The target is ubiquitin-conjugating enzyme E2 W, one of the enzymes that pass ubiquitin to other proteins. The site runs along its N-terminal helical region and takes in a neighbouring short helix and loop.

Target sequence: MTEGRGYGLGKSEVTRNHLIDSENNILDELKRLQKELLALQNDPPPGMTLNEKSVQNSITQWIVDMEGAPGTLYEGEKFQLLFKFSSRYPFDSPQVMFTGENIPVHPHVYSNGHICLSILTEDWSPALSVQSVCLSIISMLSSCKEKRRPPDNSFYVRTCNKNPKKTKWWYHDDTC

The starting design is a 63-residue minibinder: MARRRRGRPLTEEELDEETEELIREMKRQKKAMKKGKLTLRALRRLMRRVRRVERESARLARQ

Predicted starting complex, target first:
């Protein structure tokens, strides 16, 4: 038998819904991360795979394994991407860099794994997603015509912030 | 077959108690997330609890 006899179910339902709604920003943030994790698991970009072990202990840090596309300069090469999410994601962009033993040689990829790509900084929008970023990165690699480091690589690596979102990209990054 | 059983229907009082507990747990897990310690298992459990509260609330509203 239900409690609140003179009150009816509607009063308790309104109270429950109000309490959940008052914490809605917390719930929405958690739902967004779960939705994007599932999307990556169920429909990964070509050649990319979420490392399931990487997210078990912290869902705010993901490793995505990737392989260079056939017919490109990176065919058969294997790389790892590290994604880190702040508590303000998706309003803040994810922090994204190559990690692990094999950092691709590319005009927009520094030897420490940092990536010069404008959607990770000034062109980020909450409408973008981890899948959007992954697709942009594979497109960036696949369009490469010559493997080389950015011209300022040595200087950048010696002087940069470890968080690439905090690095100012003003002289060598007209499209990043 | 028992391991595929859904949770039994909640009374209104049980649902109110679960909702309050869920709000507290959401706050704890947000704090854990800020410290980089929100686990996948904890997130999945939390979302199952949210879905259950939503389903049971809708069921009781239809009665």
């Amino acid at each position: 038998m239900t409690e609140g006899r003179g009150y009816g179910l509607g009063k308790s339902e309104v109270t429950r819904n109000h309490l959940i709604d008052s914490e809605n920003n917390i719930l929405d943030e958690l739902k967004r991360l779960q939705k994007e994790l599932l999307a990556l698991q169920n429909d990964p970009p070509p050649g990319m795979t979420l490392n399931e072990k990487s997210v078990q202990n912290s869902i705010t840090q993901w490793i995505v394994d990737m392989e260079g596309a056939p017919g490109t300069l990176y065919e058969g090469e294997k790389f790892q991407l590290l994604f880190k999410f702040s508590s303000r994601y998706p309003f803040d962009s994810p922090q994204v860099m190559f990690t692990g033993e094999n950092i691709p040689v590319h005009p927009h990829v520094y030897s420490n794994g940092h990536i010069c790509l404008s959607i990770l900084t000034e062109d980020w929008s909450p409408a973008l997603s981890v899948q959007s970023v992954c697709l942009s990165i594979i497109s960036m690699l696949s369009s490469c015509k010559e493997k080389r480091r950015p011209p300022d690589n040595s200087f950048y690596v010696r002087t940069c912030n470890k968080n690439p979102k905090k690095t100012k990209w003003w002289y060598h990054d007209d499209t990043c | 077959m028992a391991r595929r059983r859904r949770g039994r229907p909640l009374t209104e009082e049980e649902l109110d108690e679960e909702t309050e507990e869920l709000i507290r747990e959401m706050k704890r897990q947000k704090k854990a997330m800020k410290k980089g310690k929100l686990t996948l298992r904890a997130l999945r459990r939390l979302m199952r609890r949210v879905r259950r509260v939503e389903r049971e609330s809708a069921r009781l509203a239809r009665q």

Every structure and every effect on binding described here is computed, not measured.

At the start, the binder's first helix lies along the target from Ser12 to Glu29, its connecting loop meets target Asn57 to Ile59, and its second helix covers target Leu27, Leu30, Lys31 and Gln34. Each candidate carries substitutions in the incumbent, the best binder design so far, and is compared with it. Substitutions are kept only when the candidate becomes the incumbent.

L38I with L60M gives a poorer predicted binder. Leu38, in the binder's loop, rests against target Ile59 and shares a backbone hydrogen bond with it, while second-helix Leu60 only grazes target Arg16. A beta-branched residue may disturb the backbone pairing, but the candidate has no reliable pose and the two effects cannot be separated.

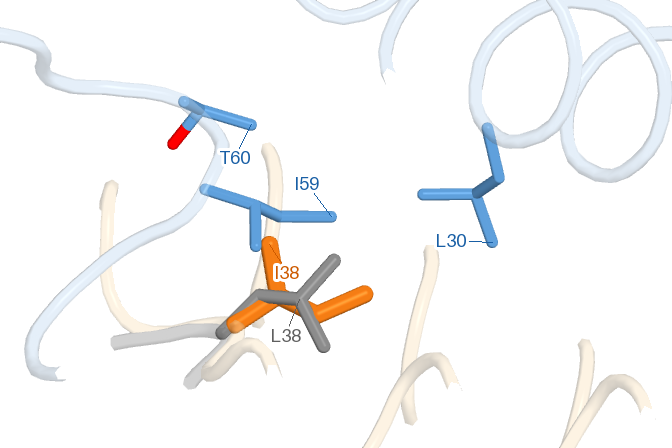
L38I beside target Leu30, Ile59 and Thr60, with the old side chain in gray, the new one in orange and target residues in blue. Here and below, any dashes link polar atoms that lie close in one sampled model; some don't hold up in repeat predictions, and the text doesn't count them.

With K30S, K37L, T39H and M47T, computed binding goes down sharply. Binder Lys30, in the first helix, forms a salt bridge with target Glu29, and loop residues Lys37 and Thr39 lie by target Asn57. Binder Met47 reaches from the second helix across target Leu27, Leu30, Lys31 and Gln34. Shortening positions 30 and 47 plausibly costs both charge pairing and packing, though no dependable model confirms this.

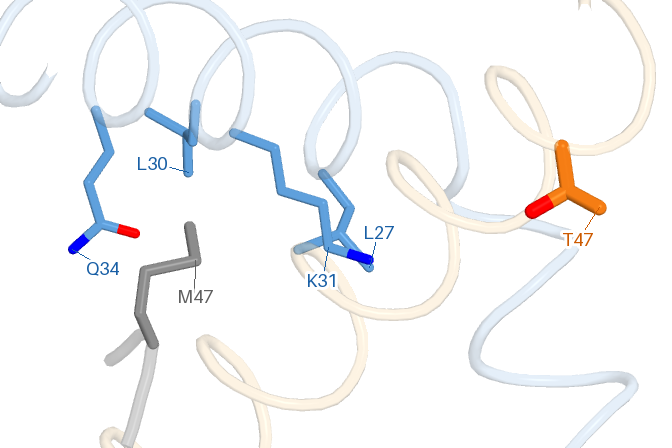
M47T, laid onto the earlier design's pose, with target Leu27, Leu30, Lys31 and Gln34.

The pair L38F and R44K is predicted to be deleterious. Arg44, on the binder's second helix, hardly reaches target Gln34 and Gln41, and lysine keeps its charge. Suspicion therefore falls on the rigid ring replacing leucine beside target Ile59, but that substitution is not isolated and the binding mode is uncertain.

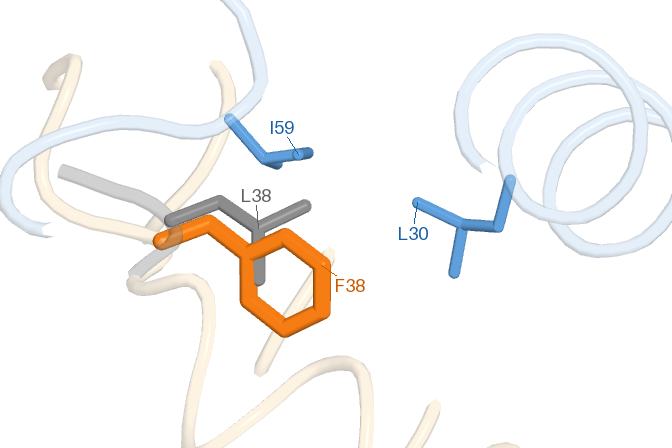
L38F with target Leu30 and Ile59.

A61K is predicted to be neutral. Near the end of the binder's second helix, alanine brushes target Leu9 and Glu13, and lysine finds no lasting partner. Binder Asp16 gains a hydrogen bond to target Ser12 without evident benefit.

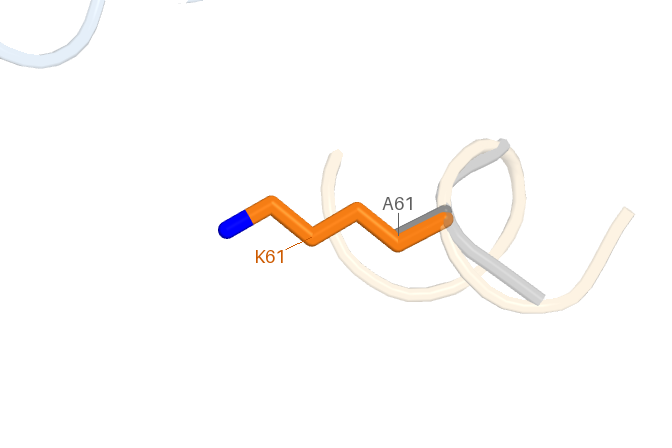
A61K, with the old binder laid onto the new pose and no target residue near enough to draw.

Combining M33R, T39S, R44S and S57Q makes a much poorer predicted binder. In the incumbent, first-helix Met33 contacts target Thr60 and loop Thr39 contacts target Asn57, while Arg44 and Ser57 of the second helix are peripheral. A charge in place of the methionine may be costly, but the candidate cannot be placed with confidence, and any of the four could contribute.

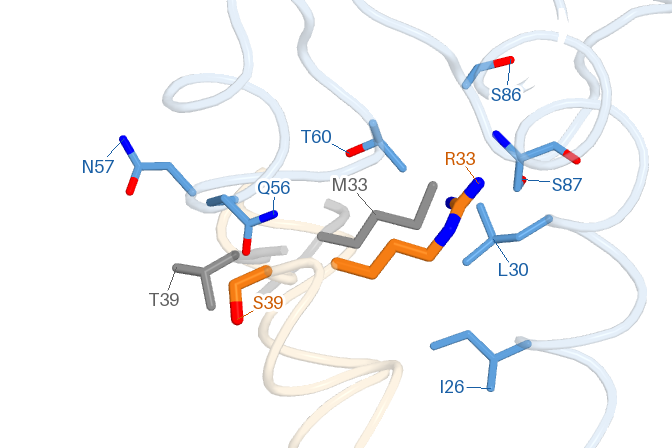
M33R and T39S among target residues including Ile26, Leu30, Asn57 and Thr60.

L46I leaves computed binding about level. On the binder's second helix, isoleucine settles against target Leu30, which leucine only skims. That gain may be offset in the first helix, where Glu12 loses its hydrogen bond to target Ser12 and Met26 loses contact with target Ile26.

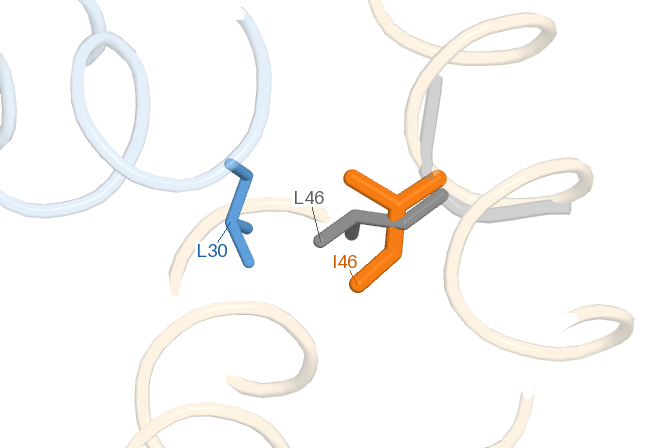
L46I beside target Leu30.

L60S is neutral in the prediction. Leucine and serine both make only glancing contact with target Arg16, so this end of the binder seems not to need a hydrophobic side chain.

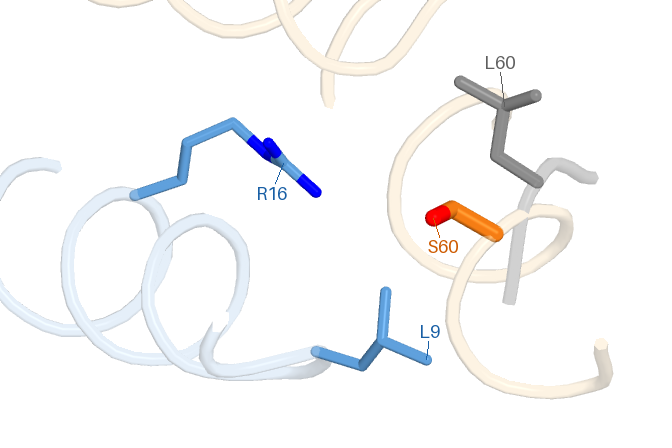
L60S with target Leu9 and Arg16.

Computed binding goes down with M47V. Methionine spans target Leu27, Leu30, Lys31 and Gln34, whereas the valine candidate has no trustworthy pose. A short, branched side chain probably cannot cover that surface, and valine is also less suited to a helix.

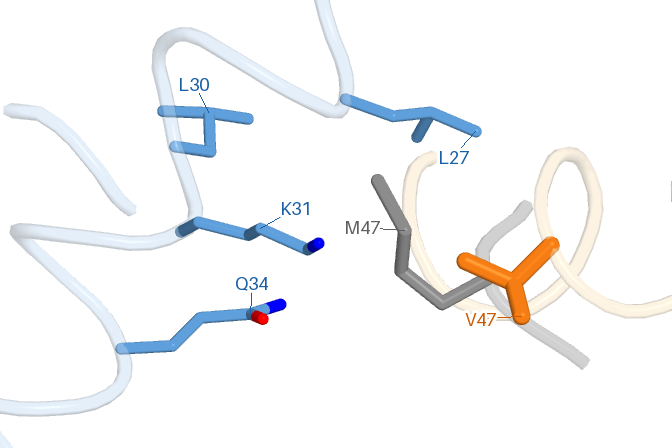
M47V facing target Leu27, Leu30, Lys31 and Gln34.

L15E makes little difference to predicted binding. Leucine, in the binder's first helix, leans on target Arg16. Glutamate does not pair with that arginine and scarcely reaches target Ser12. The salt bridge from binder Asp16 to target Arg16 and the hydrogen bond from binder Glu12 to target Ser12 also disappear, suggesting that these polar contacts contribute little.

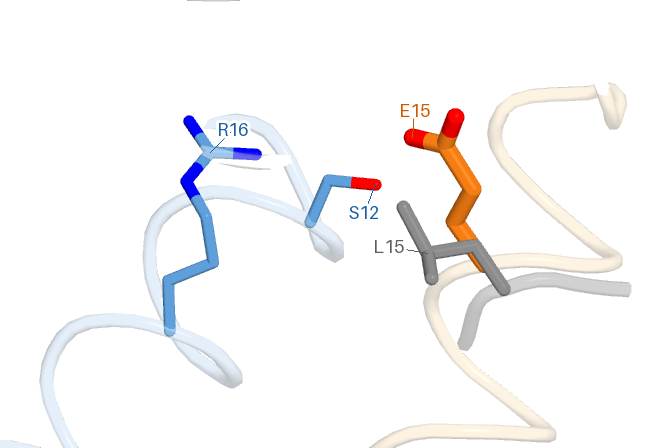
L15E near target Ser12 and Arg16.

The candidate with L43M and V50G is a better predicted binder and becomes the incumbent. Both positions are in the second helix. Met43 keeps leucine's contacts with target Leu30 and Ile59, though not Gln34, and Gly50 gives up valine's contact with target Leu27. Binder Leu22, Met33 and Leu38 gain packing against target Ile20, Ile26 and Leu30, respectively, while binder Lys27 and Lys30 lose their salt bridges. The binder may be reseating in favor of hydrophobic contact, but neither substitution can be credited alone.

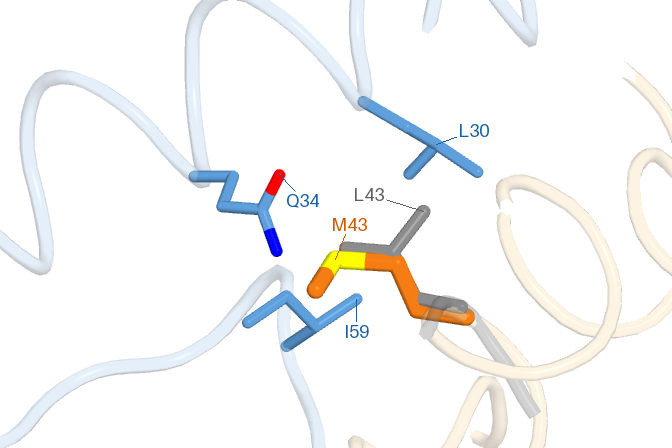
L43M with target Leu30, Gln34 and Ile59.

L38N is predicted to be strongly deleterious. The binder's leucine now touches target Leu30 as well as Ile59, and asparagine yields no credible complex. Its amide is similar in size, so the likely problem is a polar group against two hydrophobic side chains.

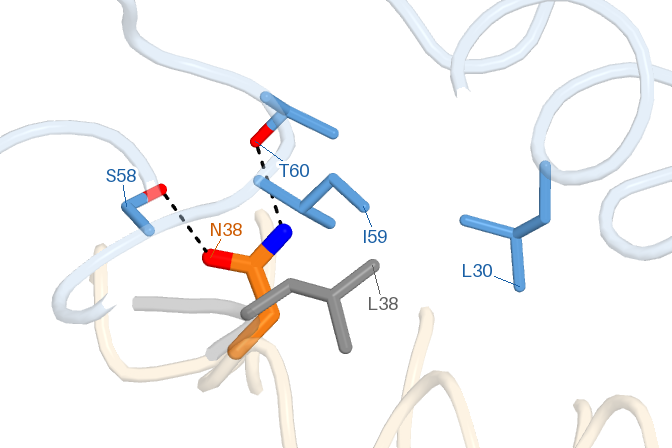
L38N with target Leu30, Ser58, Ile59 and Thr60.

T19K plus K30Y sends computed binding far down. In the incumbent's first helix, Thr19 lies against target Arg16, and Lys30 only brushes target Glu23 and Ile26. The new lysine might repel the arginine, or the tyrosine might crowd the target helix. Without a reliable pose, both remain conjecture.

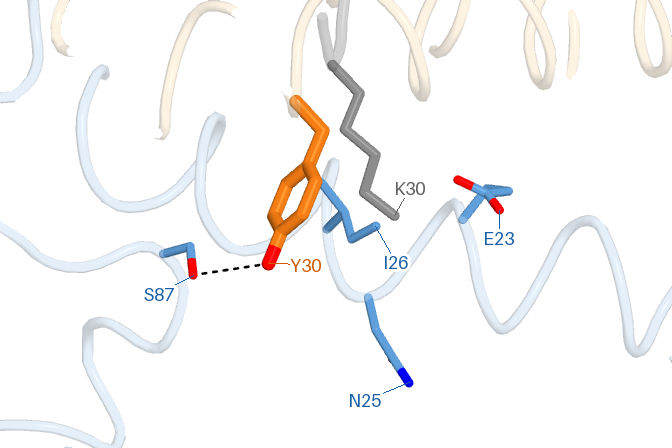
K30Y near target Glu23, Asn25, Ile26 and Ser87.

With L38M, computed binding goes up, and the substitution is kept. Methionine preserves the packing on target Leu30 and Ile59 and the backbone hydrogen bond, while binder Met33 trades target Ser87 for Leu30. A flexible, unbranched hydrophobic chain may fit here more easily, a reading consistent with the isoleucine, phenylalanine and asparagine candidates.

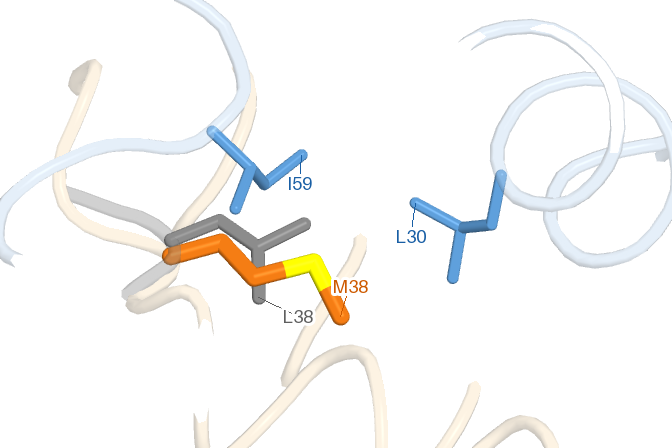
L38M beside target Leu30 and Ile59.

M43S together with M47E produces a poorer predicted binder. Both new side chains hydrogen-bond to target Gln34, and binder Ser43 still touches target Leu30 and Ile59. Binder Glu47 stays against target Lys31 but loses Leu30. The added hydrogen bonds apparently do not repay the loss of two methionines' nonpolar surface.

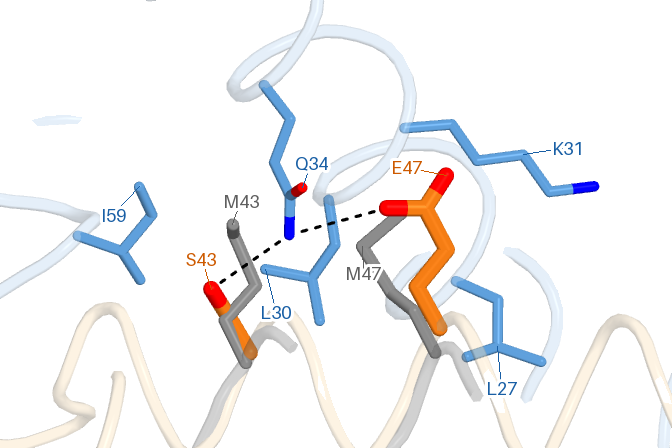
M43S and M47E with target Leu27, Leu30, Lys31, Gln34 and Ile59.

M26F and T39S are jointly predicted to be highly deleterious. Binder Met26 sits against target Glu23, Ile26 and Leu27, whereas binder Thr39 now makes only marginal contacts. A poorly fitting aromatic ring is the likelier cause, although the pose is unresolved and T39S is never tested alone.

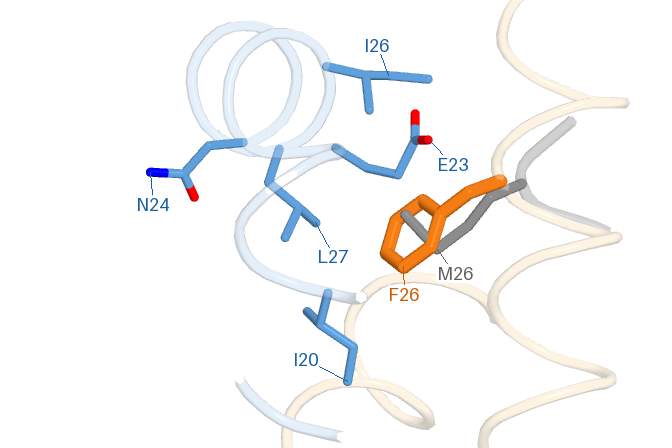
M26F among target Ile20, Glu23, Asn24, Ile26 and Leu27.

M47L is predicted to be beneficial and joins the incumbent. Leucine meets the same target residues as methionine, Leu30, Lys31 and Gln34, so the contacts do not explain the gain. It may offer more reach than valine with less flexibility to lose than methionine.

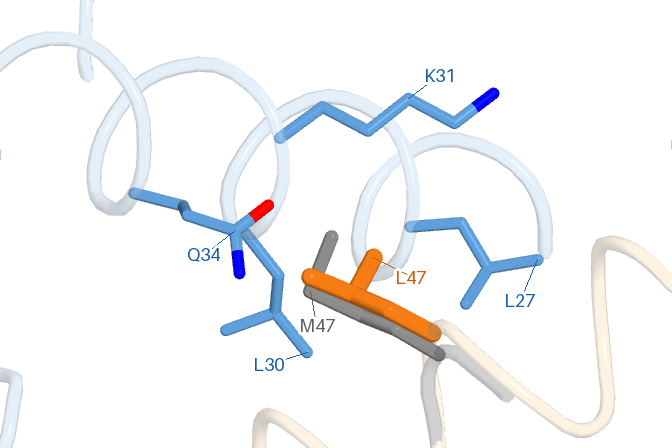
M47L facing target Leu27, Leu30, Lys31 and Gln34.

L15F, I23K, K30R and L46I together give a better predicted binder, and all four are kept. Along the binder's first helix, position 15 moves from target Arg16 to Thr15, and position 23 leaves target Leu19, Ile20 and Glu23 for His18. Binder Arg30 retains contact with target Ile26 but lacks the salt bridge to target Glu23 that lysine makes in the incumbent. Binder Ile46 contacts target Leu30 in place of Leu27. Other contacts with target Ser12 and Arg16 vanish, suggesting that the first helix meets a different face of this segment. L46I alone is neutral in an earlier background, and the gain cannot be assigned to any one substitution.

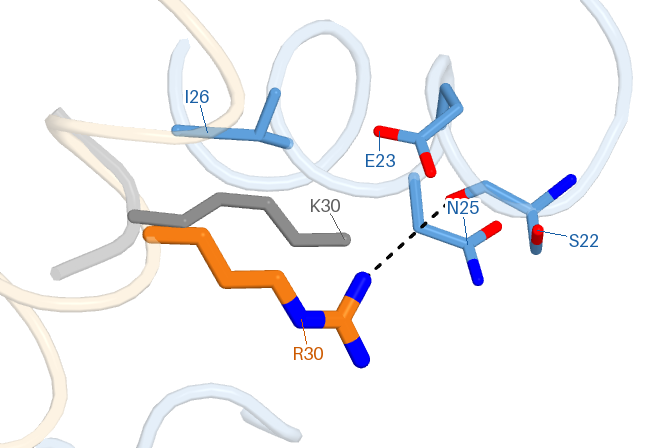
K30R with target Ser22, Glu23, Asn25 and Ile26.

This candidate is the best overall, a far better predicted binder than the start, with a confidently modelled interface. It carries L15F, I23K, K30R, L38M, L43M, L46I, M47L and V50G.

Final sequence: MARRRRGRPLTEEEFDEETEELKREMKRQRKAMKKGKMTLRAMRRILRRGRRVERESARLARQ

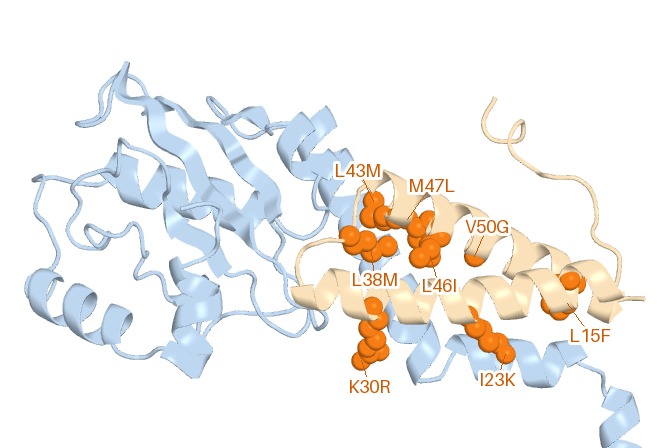
The final complex, with the target in pale blue, the binder in pale orange and side chains that differ from the start as orange spheres.

The predictions favor a hydrophobic cluster around target Ile26, Leu27, Leu30 and Ile59, supplied by binder Met26, Met33, Met38, Met43, Ile46 and Leu47. The clearest preferences are methionine at 38 and leucine at 47, each supported by a single substitution. Beside this cluster, binder Gly36, Met38 and Leu40 make backbone hydrogen bonds to target Ser58, Ile59 and Gln56, respectively, and binder Glu54 pairs with target Lys31. These contacts appear in both the starting and final designs. The first helix's salt bridges seem dispensable, and binder positions 15, 60 and 61 tolerate quite different side chains.

The predictions disfavor a polar residue at 38, a short branched one at 47, and exchanging nonpolar packing at 43 and 47 for hydrogen bonds. Aromatic rings at 26, 30 or 38 and positive charges at 19 or 33 also warrant caution, though that evidence comes only from combined substitutions.